# An antibody Fv against the ribonuclease P protein of Zavarzinella

The binder covers a patch of the Zavarzinella ribonuclease P protein component where two loops meet the neighbouring helices. This surface mixes glutamates and lysines with proline, methionine and tyrosines. The structures here are computed rather than measured, so every effect on binding is a prediction.

Target sequence: MPRFRPYEHLRRAADFQAVYDRRRSAANGILVVYARENGMAYSRVGLSVSKKFGSAVRRNRIRRLLREAYRLSKEELPTGYDFVLVPRPRDDYALGDIRESLGKLVKQAVKKIEKDAQEPKPAEEPT

Starting binder: VH: EVQLQQSGAELVKPGASVKLSCTASGFPSGPYDMHWVKQRPEKGLEWIGRIIMGYGSIKYDPKFQDKATITADTSSNTAYLQLSSLTSEDTAVYYCAGSRTVEKVYWGQGTTLTVSS VL: DIQMTQSPASLSASVGETVTITCRASGNVYSRLAWYQQKQGKSPQLLVYNANSLADGVPSRFSGSGSGTQYSLKINSLQPEDFGSYYCQHNLVYPLTFGGGTKLEIK

Backbone model:
């Protein structure tokens, strides 16, 4: 059973902002996935569930589903990225549908990031 | 079961280049990390870099950034390590190591590279 | 970059003895620390992952411990097949550096 360690969670607002500032994402009718390179040998995940999804109980249920989908899928996902998962409004969520969306969208977002590394950039001094 | 098979021993002259290969079999579908590791005679292990098989994302130790080029052919599950401008300091055994999780790391048998005039 | 300082560099011991090898990281690696065994002429093999978890098939006489920047590998009741070289490696941030190694020799 895959383990989901505390250090694999994004919790700080600055870390969420860094992912958003990378401006690489993919979406479908279930989920938006934002991604950024993180320089680590593992990936991290943050959850962003808007208050407009309803009560705290409902939002916590959605968060639990997203966490479980990630936990069950993480060995099938690439290492070295920070992800932010943003659920889209729906009547219901099925774990299997979330997992399928997560796999597809992570692949799409990461491929965009890989494409950036292959293209010439404005000159910056190496660090 | 996962197996990593590396290319055979190489004897090359200083200044040349060489391309070593590592072919994996038995990994489940999805990405996995393929690492390259150098071991000089009577020396320890040095991490060179890794590529994410299936995605192509590469990381190097800065010490090897100008010496090593890691590539892969996902369709054949083969990773390559190219070493350029060879010197006697490049004489070593080179290992590939494949890993999907930290719990399991699979090693190739190693390829001996000898750089000699 | 996180540097791994491993000690001792070499160690002589007899069959049946208990030995401890240490590894110090230049920064916190949050227990993302592996130990490898390499017997003469063979590829490295994973012994311990996440500082204290034994890889499959590793005898219980091996144990890993530590946190933060200080980690240890303990081998109880050494067997003839335990002689060889041992390496720590962190897998927190790139580059994934190894310790310098410990050669464990028969006394």
């Amino acid at each position: 059973m895959p383990r989901f360690r505390p250090y694999e969670h994004l919790r700080r607002a600055a870390d969420f902002q860094a992912v958003y500032d990378r401006r690489r994402s993919a979406a479908n009718g279930i989920l938006v996935v934002y991604a950024r390179e993180n320089g680590m040998a593992y990936s991290r995940v943050g959850l962003s569930v808007s208050k407009k999804f309803g009560s705290a109980v409902r939002r916590n249920r959605i968060r639990r589903l997203l966490r479980e989908a990630y936990r069950l899928s993480k060995e099938e996902l690439p290492t070295g990225y920070d992800f932010v998962l943003v659920p889209r409004p729906r009547d219901d969520y099925a774990l299997g549908d979330i997992r399928e969306s997560l796999g597809k969208l992570v692949k799409q977002a990461v491929k965009k990031i890989e494409k950036d590394a292959q293209e010439p950039k404005p000159a910056e001094e190496p660090t | 079961e996962v197996q990593l098979q590396q290319s055979g021993a190489e004897l090359v002259k200083p200044g040349a280049s060489v391309k070593l290969s590592c072919t994996a079999s038995g990994f489940p579908s999805g990405p996995y990390d393929m690492h390259w590791v150098k071991q000089r005679p009577e020396k320890g292990l040095e991490w060179i870099g890794r590529i994410i098989m299936g995605y192509g994302s590469i990381k190097y130790d800065p010490k090897f950034q100008d010496k090593a080029t890691i590539t892969a052919d996902t369709s054949s599950n083969t990773a390559y390590l190219q070493l350029s401008s060879l010197t006697s300091e490049d004489t070593a055994v080179y290992y590939c190591a494949g890993s999907r999780t930290v719990e399991k790391v699979y090693w190739g048998q190693g390829t001996t590279l000898t750089v000699s005039s | 970059d996180i540097q791994m300082t491993q000690s001792p560099a070499s160690l002589s011991a007899s069959v049946g003895e208990t030995v401890t090898i240490t590894c110090r990281a230049s920064g916190n690696v949050y227990s993302r620390l592996a130990w490898y065994q390499q017997k003469q002429g063979k590829s490295p093999q994973l012994l311990v992952y996440n500082a204290n978890s034994l890889a499959d098939g590793v005898p219980s006489r091996f144990s890993g411990s530590g946190s933060g920047t200080q980690y240890s590998l303990k081998i109880n009741s050494l067997q003839p097949e335990d002689f060889g070289s041992y390496y720590c490696q962190h897998n927190l941030v790139y580059p994934l550096t190894f310790g310098g190694g410990t050669k464990l020799e028969i006394k």

The binder's heavy chain (HC) and light chain (LC) are each numbered sequentially, and residues without a chain label belong to the target. Each variant is built on, and compared with, the best design so far, called the incumbent.

## The two target loops and their surroundings

The model suggests that G to S at HC position 54, together with N to D at LC position 91, leaves affinity about where it was. In CDR-H2, the glycine's backbone hydrogen bonds to K111, whereas serine makes no steady contact. In CDR-L3, asparagine only brushes A41 and Y42, and aspartate only A41. Both positions seem peripheral, and the starting design remains the incumbent.

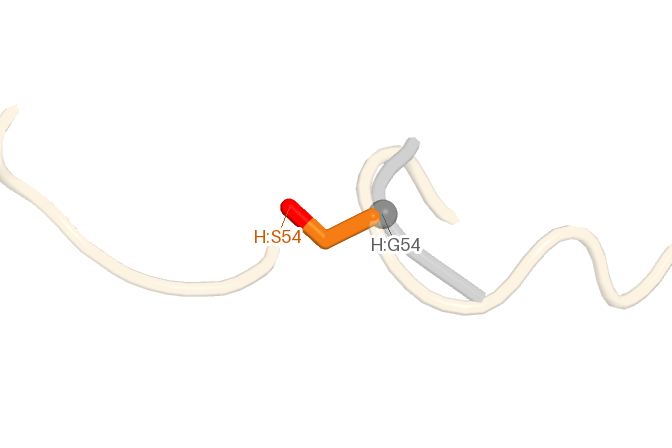
G to S at HC position 54, with the old side chain gray and the new one orange; target residues, blue in these close-ups, are too distant to appear. Only one of the repeated predictions is pictured each time, with dashes for its possible hydrogen bonds; a bond that most other predictions lack is treated as absent in the text.

If N to T at LC position 50 and Y to M at LC position 94 are introduced, binding is predicted to weaken greatly. LC N50 merely grazes R5, but LC Y94 lies against G39, M40 and A41 and shares a backbone hydrogen bond with G39. The variant has no reliable docking position. Losing the flat ring is the likelier cause, though the pairing leaves that open.

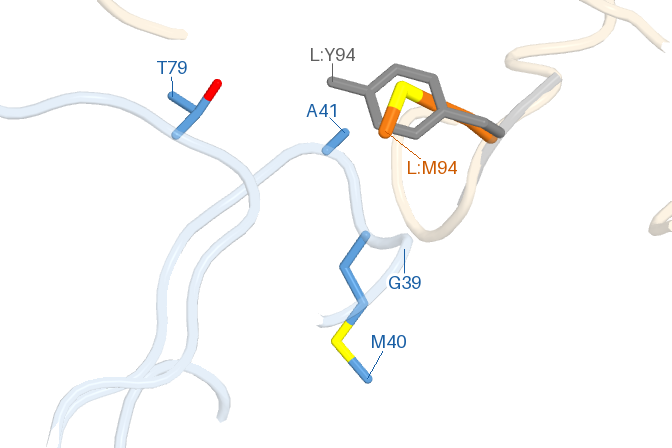
Y to M at LC position 94, beside G39, M40, A41 and T79.

If P to F at HC position 31 is made, predicted binding is likely to be far poorer. This CDR-H1 proline rests on E76, L77 and P78, and with phenylalanine the model cannot place the binder confidently. A broad, rigid ring may not fit so close to the target's main chain.

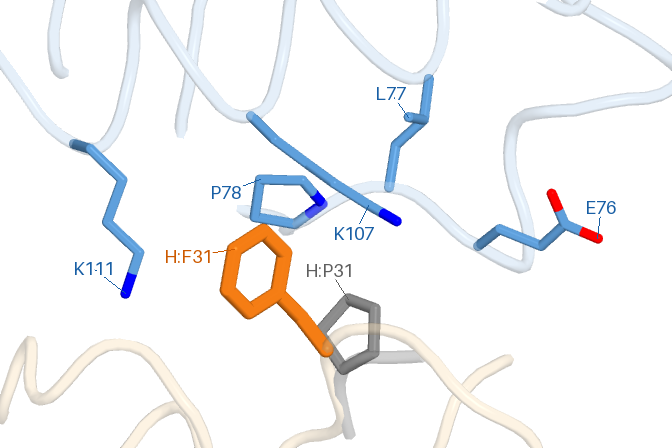
P to F at HC position 31, with E76, L77 and P78.

The model suggests that Y to F at HC position 55, with S to F at HC position 57, leaves affinity much lower. HC Y55 packs against P78, K107 and V110, while HC S57 lightly touches Y81 and E114. No convincing complex emerges. Both hydroxyls disappear and position 57 grows considerably, so either mutation could be responsible.

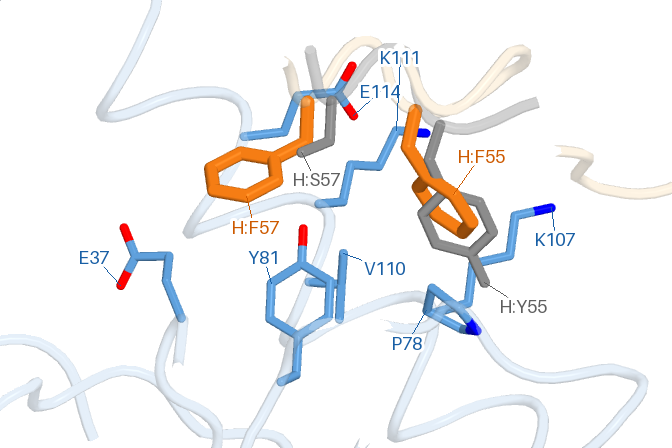
Y to F at HC position 55 and S to F at HC position 57, near P78, Y81, K107, V110 and E114.

If R to D at LC position 32 is introduced, binding is expected to weaken sharply. The CDR-L1 arginine hydrogen bonds to Y7 and packs against Y7 and Y42; with aspartate, the binding mode becomes uncertain. Arginine's long chain and flat, positive tip suit aromatic neighbours, and a short acid probably cannot stand in for them.

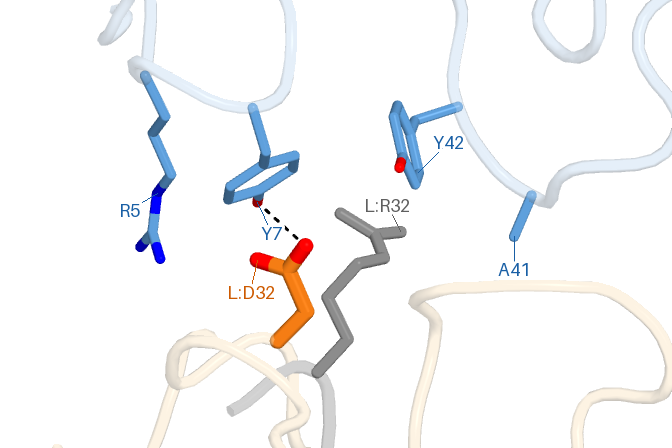
R to D at LC position 32, with R5, Y7, A41 and Y42.

If R to H at HC position 100 and Y to T at LC position 94 are made, modelled binding is far poorer. HC R100, in CDR-H3, donates a hydrogen bond to the backbone of E75. Histidine has less reach, and threonine offers less surface to the G39 to A41 loop than tyrosine. The model finds no dependable pose, and the two effects cannot be separated.

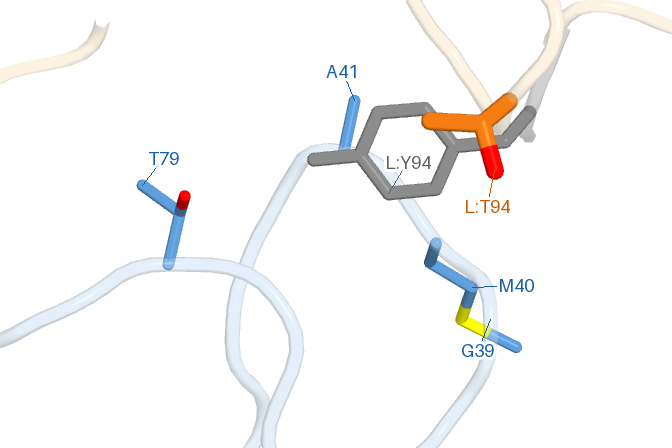
Y to T at LC position 94, laid onto the earlier design's pose, with G39, M40, A41 and T79.

## The acidic patch at E75 and E76, and its flanks

The model suggests that P to K at HC position 31 leaves affinity higher than before. Lysine keeps the packing on E76 and L77, gives up P78, and adds a hydrogen bond to the L77 backbone. Its slim, flexible chain and positive charge plausibly suit this acidic end of a helix.

The neighbours rearrange too. HC S29 now hydrogen bonds to E76, and HC R100 trades its bond with the E75 backbone for a salt bridge to E76. HC E103 is no longer close to the like charge of E75, although HC D33 loses its hydrogen bond to T79. This variant becomes the incumbent.

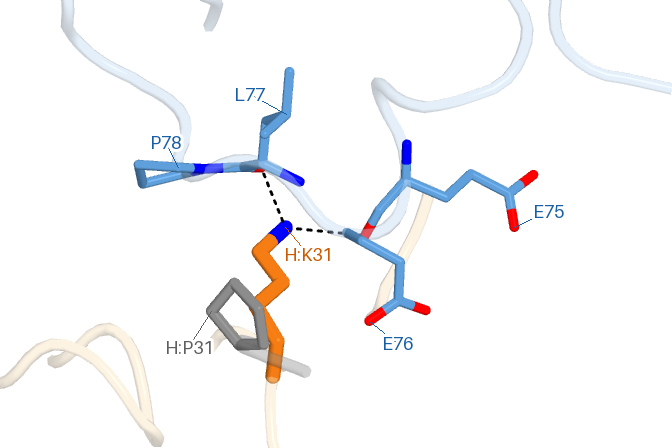
P to K at HC position 31, with E75, E76, L77 and P78.

If R to L at HC position 100 is introduced, binding is predicted to weaken. The salt bridge to E76 goes, and leucine finds no lasting contact. HC D33 regains its bond to T79, which apparently does not make up for the missing charge pair.

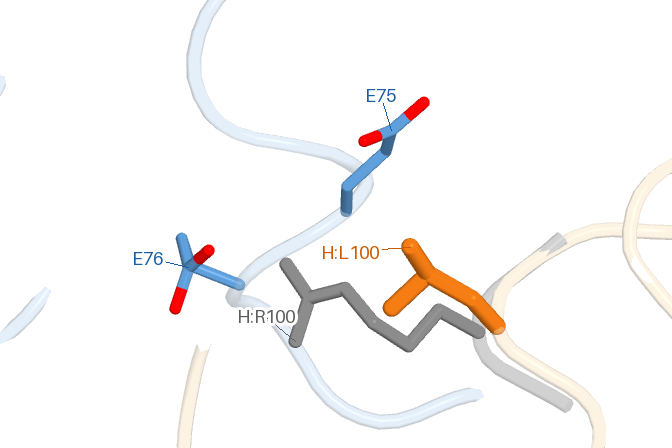
R to L at HC position 100, opposite E75 and E76.

If I to L at HC position 52 and S to Y at HC position 57 are made, binding is expected to be much poorer. In the incumbent, HC I52 packs on P78, and HC S57 hydrogen bonds to Y81 and E114. The variant cannot be docked with confidence. An aromatic ring may crowd position 57, but leucine's different branching could also disturb the fit against P78.

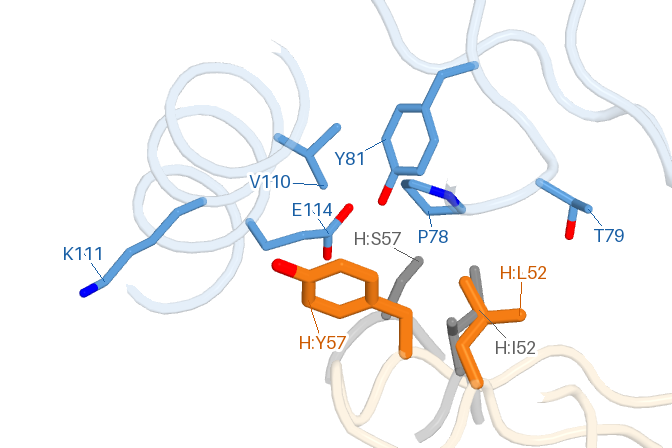
I to L at HC position 52 and S to Y at HC position 57, near P78, T79, Y81 and E114.

The model suggests that Y to E at LC position 94 leaves affinity far lower, with no trustworthy pose. This time the mutation stands alone. Glutamate could in principle keep the backbone bond to G39, so the side chain seems to matter. A ring that covers G39, M40 and A41 would explain why methionine, threonine and glutamate all appear in heavily penalized variants.

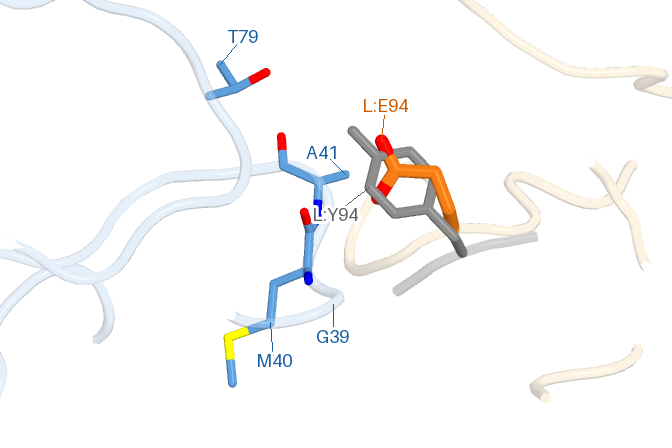
Y to E at LC position 94, laid onto the earlier design's pose, with G39, M40, A41 and T79.

If R to I at HC position 100 is introduced, modelled binding weakens. Isoleucine only skims E75 and cannot replace the salt bridge to E76. HC S29 and HC K31 also lose hold of E76, LC Y94 loses its bond to G39, and HC E103 again sits near E75. As with leucine, a hydrophobic side chain seems a poor partner for these glutamates.

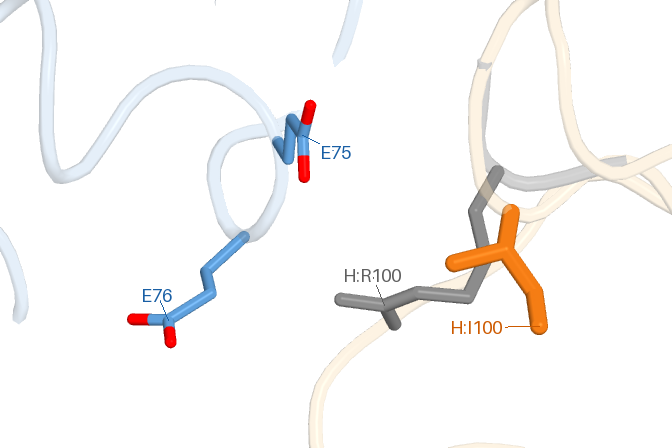
R to I at HC position 100, opposite E75 and E76.

If K to D at HC position 31 is made, predicted binding is far poorer, and the complex is no longer well defined. Aspartate cannot donate lysine's hydrogen bond to L77, and it brings a negative charge toward E75 and E76. The position seems to accept compact proline and prefer lysine, while resisting bulky rings and acids.

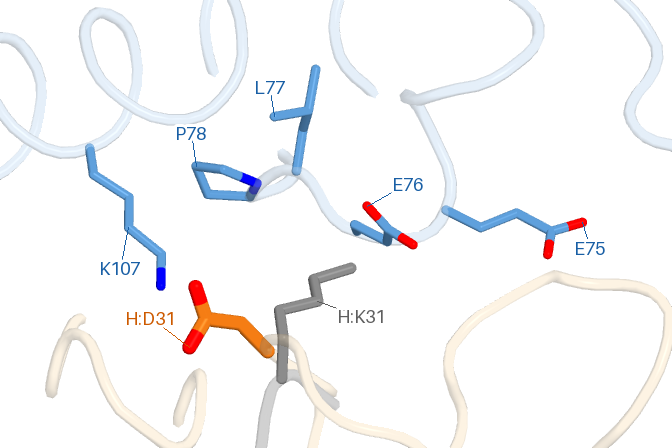
K to D at HC position 31, with E75, E76, L77 and P78.

## T79, M40 and the surface facing CDR-H2

The model suggests that D to E at HC position 33, with V to I at LC position 93, raises affinity. HC D33 hardly reaches T79, whereas glutamate, one methylene longer, hydrogen bonds to it. LC I93 packs on M40 as valine does, with a little more nonpolar surface to offer. Either mutation or both may supply the gain, and both pass into the new incumbent.

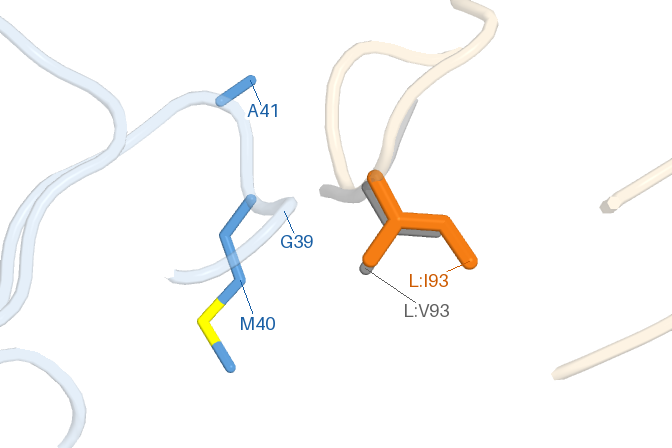
V to I at LC position 93, with G39, M40 and A41.

If S to N at HC position 57 is introduced, binding is predicted to weaken greatly. Local contacts do not explain this: serine now hydrogen bonds to Y81 and packs on Y81 and E114, and asparagine hydrogen bonds to both. Farther away, HC S29 and HC Y55 lose hydrogen bonds to E76, HC R100 loses a salt bridge to E75, and HC E103 approaches E75. The larger side chain may nudge the binder out of register, which would also fit the results with phenylalanine and tyrosine.

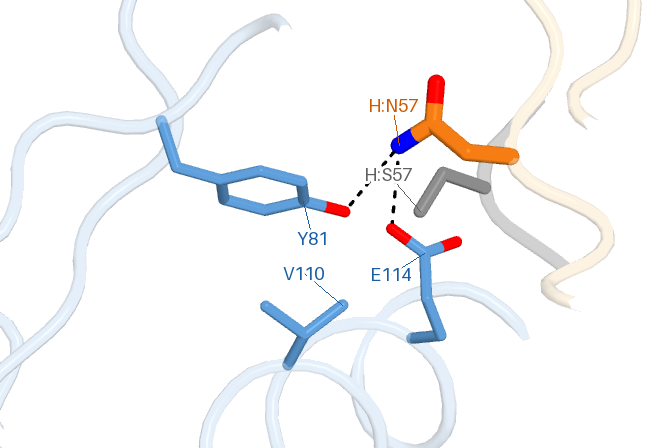
S to N at HC position 57, with Y81, V110 and E114.

If Y to T at HC position 55 and G to R at HC position 56 are made, binding is expected to be far poorer. In the incumbent, HC Y55 packs on P78, K107 and V110, hydrogen bonds to the E76 backbone, and reaches K111 through its own backbone. HC G56 just grazes E114. No credible pose remains. Threonine is probably too short to span this site, though replacing glycine could also strain the loop.

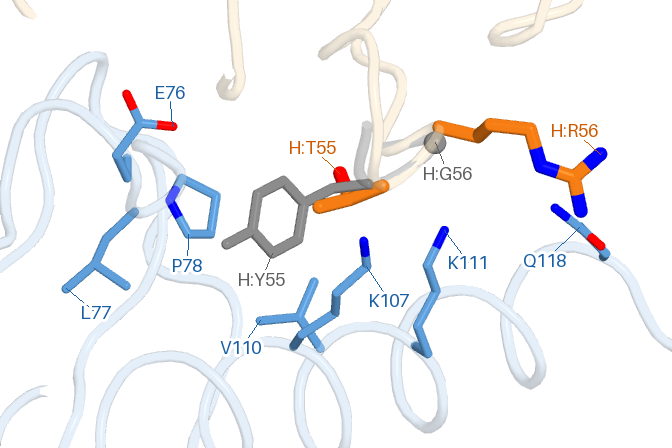
Y to T at HC position 55 and G to R at HC position 56, laid onto the earlier design's pose, near E76, P78, K107, V110 and K111.

The model suggests that S to K at HC position 29, with G to Q at HC position 54, leaves affinity lower. Serine's hydrogen bond to E76 disappears, and lysine finds no stable partner. Glutamine, like glycine, only brushes K107. HC K31 also loses its packing on E76 and its bonds to the E75 and L77 backbones. The blame cannot be divided, but extra positive charge near the acidic patch evidently guarantees nothing.

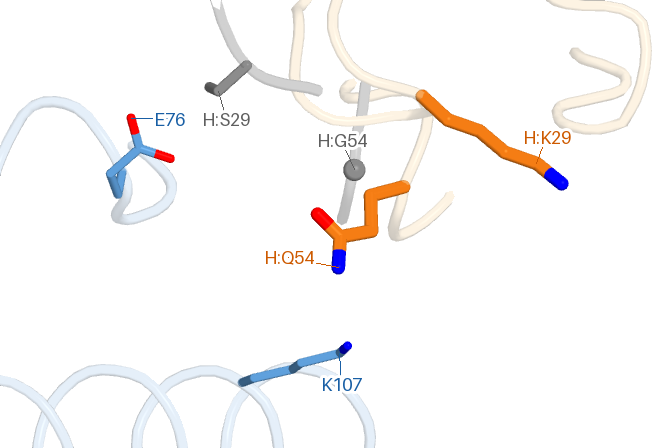
S to K at HC position 29 and G to Q at HC position 54, with E76 and K107.

## What this target wants from a binder

The best design carries P to K at HC position 31, D to E at HC position 33 and V to I at LC position 93. It is predicted to bind far better than the start, through a confidently modelled interface.

Final binder: VH: EVQLQQSGAELVKPGASVKLSCTASGFPSGKYEMHWVKQRPEKGLEWIGRIIMGYGSIKYDPKFQDKATITADTSSNTAYLQLSSLTSEDTAVYYCAGSRTVEKVYWGQGTTLTVSS VL: DIQMTQSPASLSASVGETVTITCRASGNVYSRLAWYQQKQGKSPQLLVYNANSLADGVPSRFSGSGSGTQYSLKINSLQPEDFGSYYCQHNLIYPLTFGGGTKLEIK

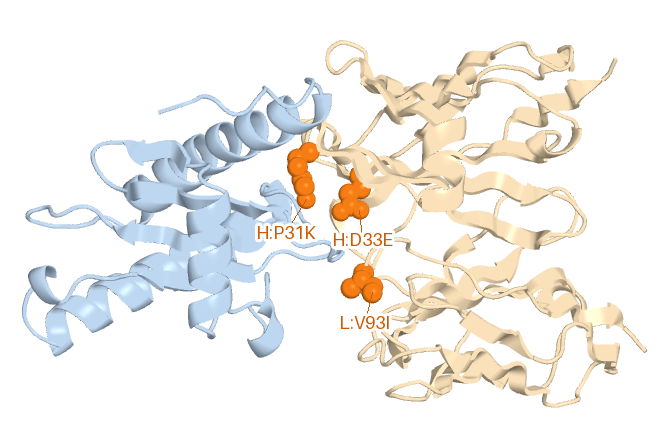
The whole final complex, with the target pale blue, the binder pale orange and side chains that differ from the start as orange spheres.

At E75 and E76, the predictions favor long, positive side chains in particular places: HC R100 for salt bridges and HC K31 for hydrogen bonds to the E75 and L77 backbones, supported by HC S29. Beside them, the favored design reaches T79 with HC E33, covers P78 with HC I52 and HC Y55, and meets Y81 and E114 with the small HC S57.

On the other loop, they favor the ring of LC Y94 across G39 to A41, hydrophobic LC I93 on M40, the backbone bond from LC L92 to A41, and LC R32 against Y7 and Y42. They argue against acids at HC position 31 and LC positions 32 and 94, a bulky ring at HC position 31, aliphatic replacements for HC R100, and enlarging HC S57, even to a residue that makes good local hydrogen bonds.